Student: A lone arginine stands out among the acidic and hydrophobic residues of this site on the zinc-dependent sulfurtransferase SufU. What suits such a surface in a nanobody binder?

The target sequence is: MDDLYRELILDHYQHPHHHGEIPEADITYEDSNPLCGDKIRFDIKVKNGIVEDVRFNGKGCAISQASASMLSDELVGKSLDEIKKLDKQFILDMLGIPLGPTRIKCALLPLKVVKAGAYGITTWPDEEDED

The starting nanobody is: QVQLQESGGGLVQPGGSLRLSCAASGSTFIPNFMGWYRQDPGKGRELVALITRVGSTFYAGSVKGRFTISRDNAKNTVYLEMSSLKPEDTAVYYCNAVFYYSEDEYDEFWGQGTQVTVSS

Co-folded model of the target and the binder:
């Protein structure tokens, strides 16, 4: 069987959605994964509490870049309150696979950046309290 | 056992539209992926489109911009809206569902296929 998630990941890695910068964005934040050196920046433009535009850039493994690309698609049109509720499980469902400890932080880095920029929450999403 | 049932295939003229549906039964869990493949006689099976639980999608280059995949998780159903159909889209279309238990453990299920024929 072909790995279906590999096709999704590779497509977003090679042809990222929303790649770039937003001059004078409302939210700009950058962070890195110290374990592998992945580095992701998000610029977010907000209008009336709703994400109007998103751009990301950086360098890293295919999983982190694809996660940033897919997350950018999901952020547009969401309210900031909806973004605050995004968690580890959302990222795993977005990518389509569960990931083990080796790769999970690659997947979570984009969400970590977005939440830090929007809300100042600097913990990794897999360390958040459960409800 | 999970079973997939496709519907919506048929004969359509070039430039036409068609909507495929595939319902999954036999499980209360939502598949990680659902997707569509197609196969011509004498050729290998080709991935057409896939969709994740939250709506992330992939499309083969040959159908991008013409086909749209969607899913209804409450009904465990995936759809393929096909527009601007070409004779080259003629194939048996197969529904696929994948359930992951871990990075290395998964189950994969297939439908029996539905014929799509694009001909004038």
């Amino acid at each position: 069987m072909d790995d279906l998630y590999r096709e999704l990941i590779l497509d977003h890695y090679q042809h990222p959605h929303h790649h770039g910068e937003i001059p004078e964005a409302d939210i700009t934040y950058e962070d890195s994964n110290p374990l592998c050196g992945d580095k992701i920046r998000f610029d977010i433009k907000v209008k009336n509490g709703i994400v109007e535009d998103v751009r990301f850039n950086g360098k890293g493994c295919a999983i982190s870049q694809a996660s940033a690309s897919m997350l950018s698609d999901e952020l547009v049109g969401k309210s900031l309150d909806e973004i605050k509720k995004l968690d580890k499980q959302f990222i795993l469902d977005m990518l389509g696979i569960p990931l083990g400890p080796t790769r999970i932080k690659c997947a979570l880095l984009p969400l970590k950046v977005v939440k830090a920029g929007a809300y100042g929450i600097t913990t990794w999403p897999d360390e958040e309290d459960e409800d | 056992q999970v079973q997939l049932q496709e519907s919506g295939g048929g004969l359509v003229q070039p430039g036409g539209s068609l909507r495929l549906s595939c319902a999954a039964s036999g499980s209360t869990f939502i598949p990680n992926f659902m997707g569509w493949y197609r196969q011509d006689p004498g050729k290998g099976r080709e991935l057409v489109a896939l969709i994740t639980r939250v709506g992330s999608t992939f499309y083969a280059g040959s159908v991008k911009g013409r086909f749209t995949i969607s899913r209804d998780n409450a009904k465990n159903t995936v759809y393929l809206e096909m527009s601007s159909l070409k004779p080259e889209d003629t194939a048996v279309y197969y529904c696929n569902a994948v359930f992951y238990y871990s990075e290395d453990e998964y189950d994969e299920f297939w439908g029996q296929g539905t014929q799509v024929t694009v001909s004038s």

Tutor: All the structures and binding effects here come from evaluating computer-modelled interfaces, and none is measured. Residues are numbered sequentially along each chain, not by an antibody scheme.

Student: What does Y100L do in the binder's CDR3?

Tutor: Predicted binding is far weaker. The tyrosine lies against target Y5, I97 and P98, and with leucine the nanobody has no reliable placement. Leucine is hydrophobic too, so the likely loss is the flat ring, a good partner for proline. The starting design stays.

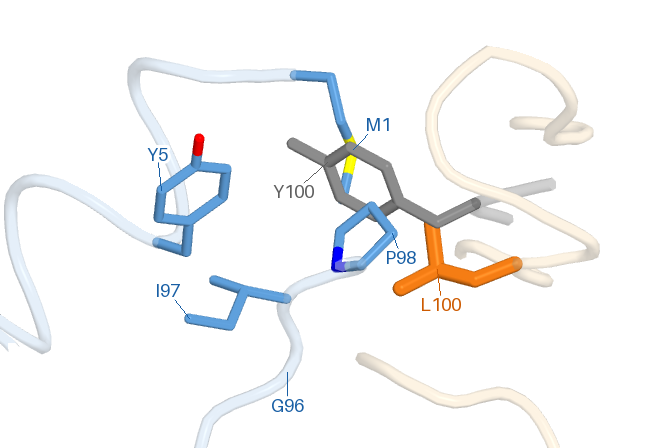
Y100L is shown with the old side chain in gray, the new one in orange, and target residues including Y5, I97 and P98 in blue. Throughout, dashed lines are the polar contacts of just the one model drawn; some don't hold up in repeat predictions, and the text doesn't count them.

Student: And Y106I, further along that loop?

Tutor: This mutant ranks worse and is dropped. Isoleucine keeps the tyrosine's contact with target M1 and adds P98, but binder N32 and T52 lose their hydrogen bonds to the backbone of target G96 and D93, respectively. A local gain may come at the cost of fit elsewhere.

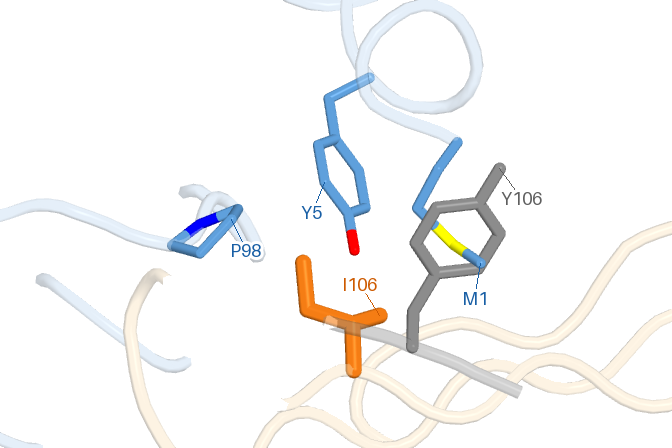
Y106I is shown with target M1, Y5 and P98.

Student: How about V54I/T57M in CDR2?

Tutor: The pair is predicted to be tolerated, with no gain, so it is not kept. Binder V54 sits against target F90, D93 and M94, and isoleucine also reaches E74. Position 57 only grazes the target with either side chain. Binder T52 picks up target G96, but the added contacts bring no evident benefit.

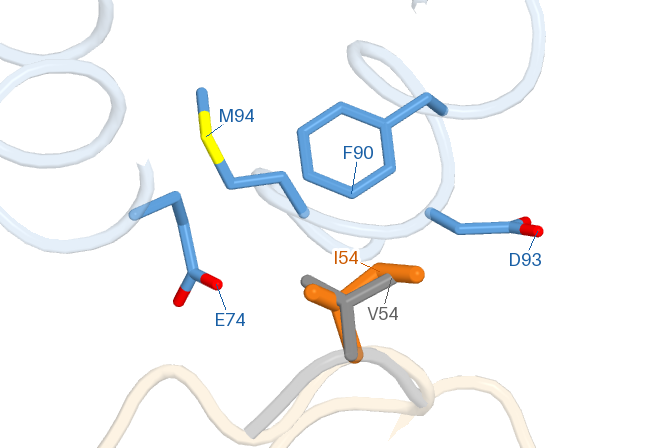
V54I appears beside target E74, F90, D93 and M94.

Student: What does T57M do alone?

Tutor: It ranks about level with the start, which remains the best design so far. Threonine brushes target L8 and H12, and methionine only L8, as suits a peripheral position. Around target G96, binder T52 gains a contact while N32 loses its hydrogen bond.

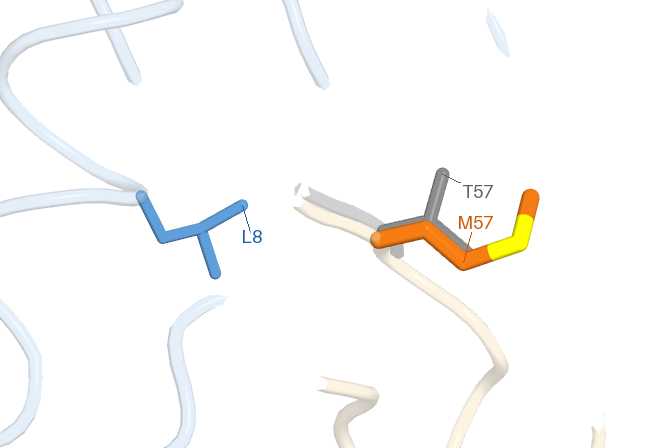
T57M is drawn with target L8.

Student: What about S102P in CDR3?

Tutor: Predicted affinity falls sharply, and the edit is discarded. Serine hardly meets target P98, so direct contact does not explain why the mutant lacks a dependable bound model. Proline restricts the backbone and removes its amide hydrogen, which may distort the loop between binder Y100 and E103.

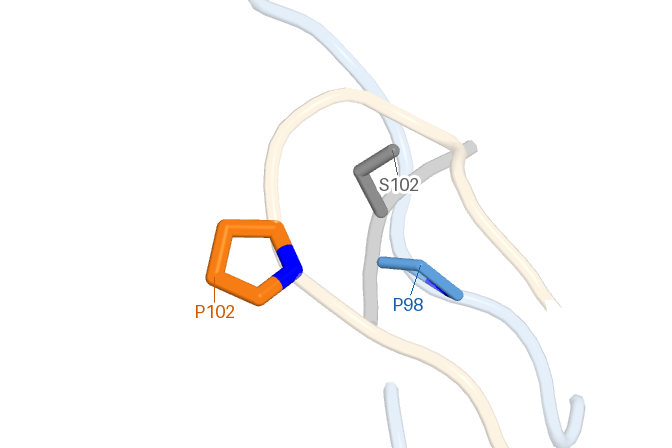
S102P is shown near target P98.

Student: How does Y100F fare?

Tutor: Predicted binding is essentially unchanged, so tyrosine stays. Phenylalanine still rests on target I97 and P98, though no longer on Y5. Set beside the leucine mutant, this suggests that the aromatic ring matters and the hydroxyl is dispensable.

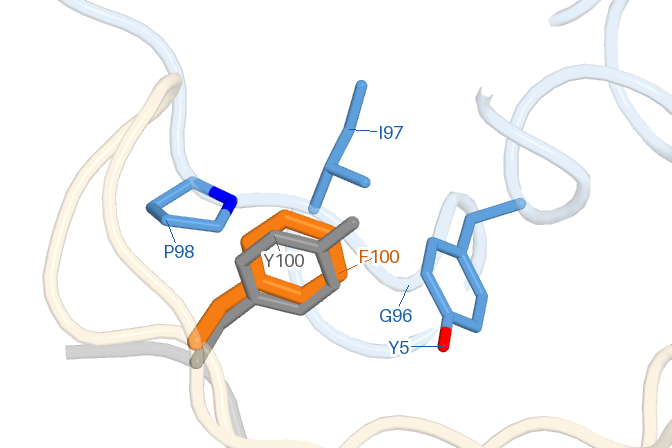
Y100F appears with target Y5, G96, I97 and P98.

Student: What happens with E103K, a charge reversal in CDR3?

Tutor: It is predicted to be severely damaging and is rejected. Binder E103 forms a salt bridge with target R103, that lone arginine, touches L99 and hydrogen-bonds to the backbone of G100. With lysine, no convincing complex emerges. A positive side chain would probably repel the arginine, and it cannot accept a backbone hydrogen bond.

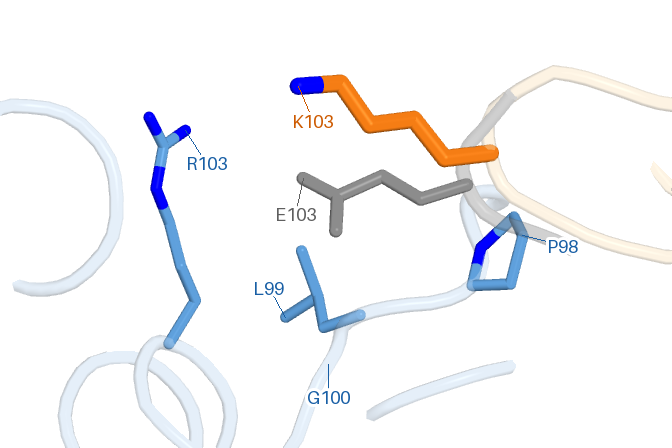
E103K is shown with target P98, L99, G100 and R103.

Student: And T52E/R53K in CDR2?

Tutor: That mutant ranks far worse, so neither edit is kept. Binder T52 lies against target M94 and hydrogen-bonds to the backbone of D93 and M94, while binder R53 makes a salt bridge with D93. The mutant cannot be placed with confidence. Glutamate may be too long and too negative beside target D93, but this pair cannot separate the two edits.

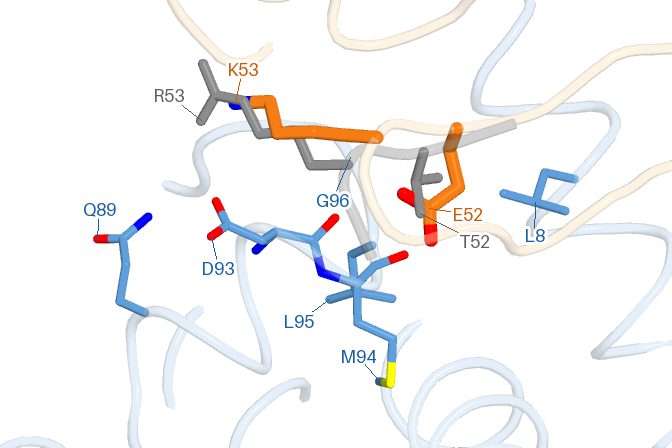
T52E/R53K is drawn with target residues including D93, M94, L95 and G96.

Student: What does N32D do in CDR1?

Tutor: It is computed to be unfavorable, and asparagine stays. Binder N32 hydrogen-bonds to the backbone of target G96, whereas aspartate only skims that residue. Binder T52 also loses its bond to target D93. Aspartate lacks asparagine's hydrogen-bond donor, which a backbone carbonyl would need.

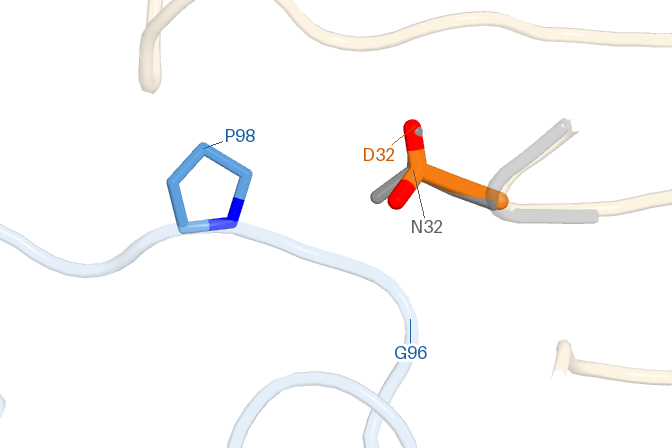
N32D appears beside target G96 and P98.

Student: How about V54H/E108L, spanning CDR2 and CDR3?

Tutor: Predicted binding is much weaker, and the start is retained. Valine fits against target F90, D93 and M94, and binder E108 contacts target M1, but the mutant has no trustworthy bound arrangement. A larger, more polar histidine may suit the valine's spot poorly, though E108L could also be responsible.

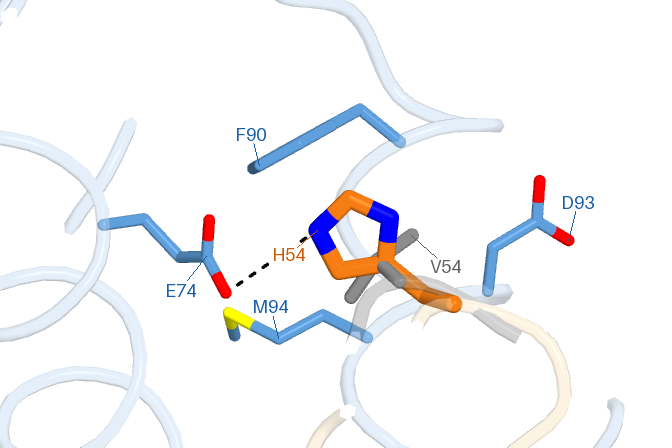
V54H is shown with target E74, F90, D93 and M94.

Student: What comes of R53K/S56F in CDR2?

Tutor: Predicted affinity rises, making this the best design so far. Lysine preserves the salt bridge to target D93. At binder position 56, serine's hydrogen bond to the backbone of target M94 gives way to a ring lying against M70 and M94. Binder T52 loses its backbone hydrogen bonds, and L50 its contact with target L8. Flexible methionines pair well with aromatic rings, which plausibly outweighs those losses, although neither edit is tested alone.

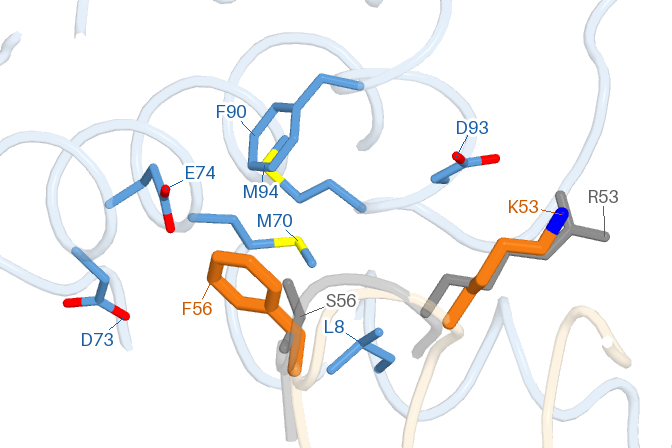
R53K/S56F is drawn with target residues including M70, D93 and M94.

Student: With those carried forward, what does D104N do?

Tutor: It is predicted to be tolerated but no better, and is not adopted. Neither side chain at this CDR3 position keeps a consistent contact with the target, so the charge seems to matter little.

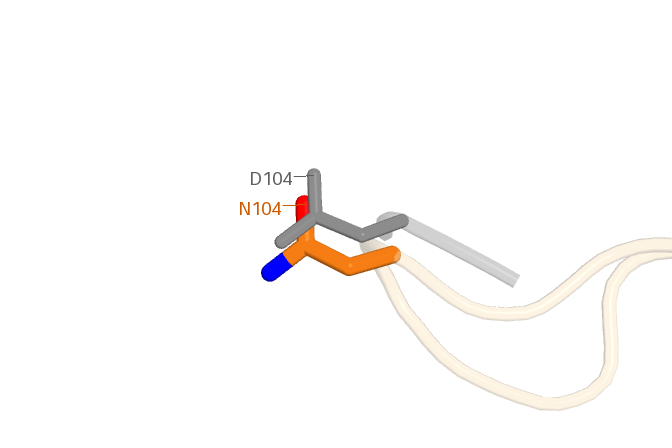
D104N is shown with no target residue close enough to draw.

Student: And P31F in CDR1?

Tutor: This mutant ranks better, and F31 joins the best design so far. Neither proline nor phenylalanine steadily touches the target, so direct contact does not explain the gain. A new hydrogen bond links the backbones of binder E103 and target P98. Replacing proline may let the loops settle differently, but that is an inference.

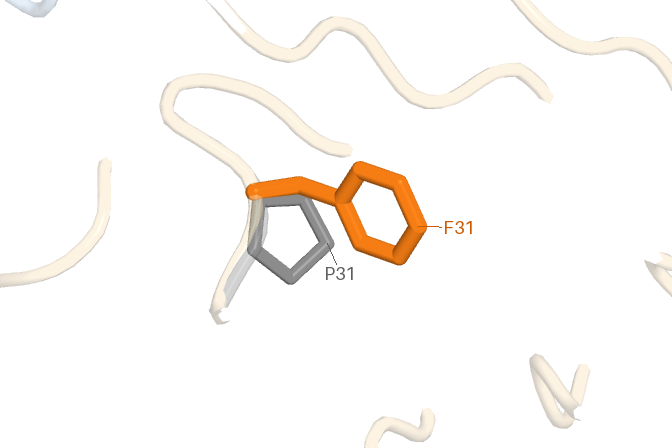
P31F is shown with no target residue near enough to appear.

Student: What about L50V/S102W?

Tutor: The combination is computed to be highly unfavorable and is dropped. In CDR2, binder L50 meets L4 and L8 on a target helix, and the shorter valine loses both. Tryptophan, like serine, only brushes target P98. Binder F33 gains target I97, but the new backbone bond from E103 disappears. Lost hydrophobic contact, a disturbed CDR3 or both could be the cause.

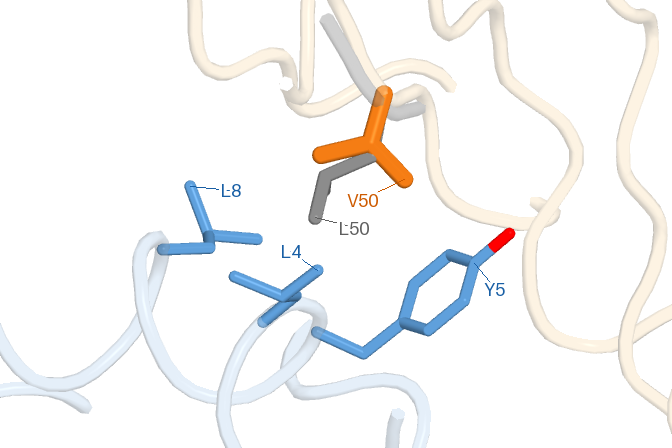
L50V appears with target L4, Y5 and L8.

Student: How does L50F compare with the best design so far?

Tutor: It is predicted to be advantageous and is carried forward. Phenylalanine keeps leucine's contacts with target L4 and L8 and extends to E7. Its binder neighbors give up some ground: Y37 loses target L4, L47 loses E7, and F58 loses L8. The larger ring probably covers this helix face well enough to compensate.

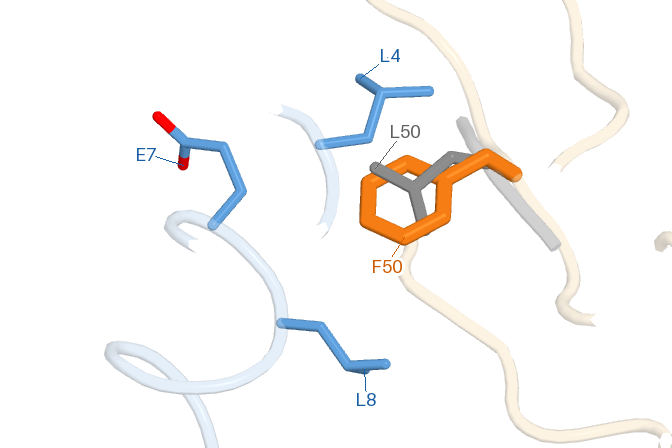
L50F is drawn with target L4, E7 and L8.

Student: What happens with F50L/T57A?

Tutor: Predicted binding is weaker, so it is not kept. Where the ring meets target L4, E7 and L8, leucine now only grazes L4 and L8. Binder L47 and F58 regain their contacts, but F33 loses target L4. Alanine, like threonine, scarcely reaches L8. Since L50F alone is favorable in the predictions, undoing it is the likelier cause.

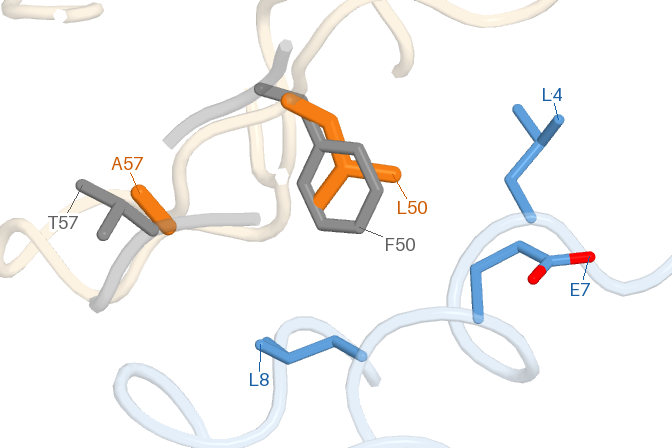
F50L/T57A is shown with target L4, E7 and L8.

Student: And F50L/T52N?

Tutor: It ranks far worse and is also set aside. Leucine again only skims the target helix, and asparagine trades threonine's packing against target M94 for a hydrogen bond to its backbone. Binder F56 gains target L8, H12 and D73, while binder L47 loses L4 and V54 loses F90, suggesting that CDR2 shifts. T52N may add to the cost of losing the ring, though it is never tested alone.

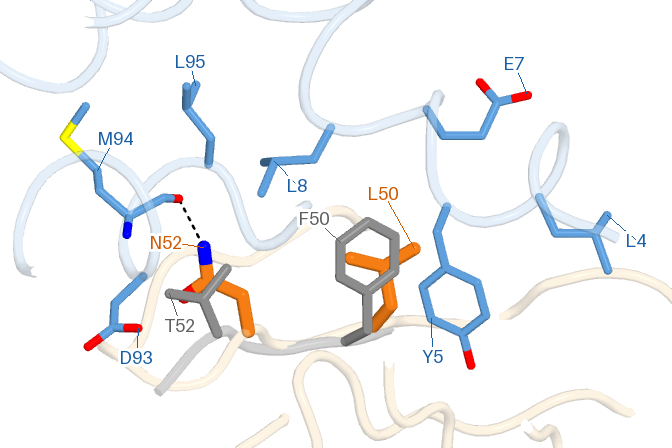
F50L/T52N appears with target residues including L4, L8, D93 and M94.

Student: Which design is best overall?

Tutor: The one carrying P31F/L50F/R53K/S56F. It ranks far better than the start, and its interface is predicted with confidence.

Its sequence is: QVQLQESGGGLVQPGGSLRLSCAASGSTFIFNFMGWYRQDPGKGRELVAFITKVGFTFYAGSVKGRFTISRDNAKNTVYLEMSSLKPEDTAVYYCNAVFYYSEDEYDEFWGQGTQVTVSS

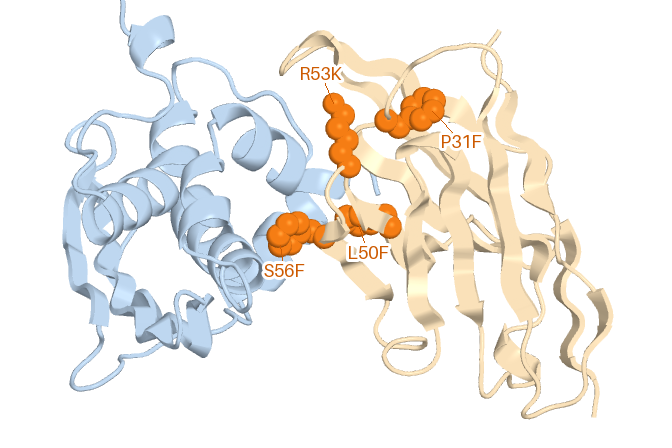
The whole final complex is shown with the target in pale blue, the binder in pale orange, and the side chains that differ from the start as orange spheres.

Student: So what does this target want from a binder?

Tutor: The predictions favor aromatic rings on its hydrophobic patches: binder F50 against target L4, E7 and L8, and tyrosine or phenylalanine at binder 100 against I97 and P98. They also favor binder F56 against target M70 and M94, at least together with K53. Binder F33 and V54 add packing, and F31 appears to help indirectly.

Around these, the favored designs have matched polar partners: binder E103 for target R103, a positive side chain at binder 53 for target D93, and binder N32 for the backbone of target G96.

The predictions argue against leucine at binder 100, proline at 102, lysine at 103, isoleucine at 106 and aspartate at 32. Valine at 50, glutamate or asparagine at 52 and histidine at 54 are also suspect, though each is seen only alongside another edit.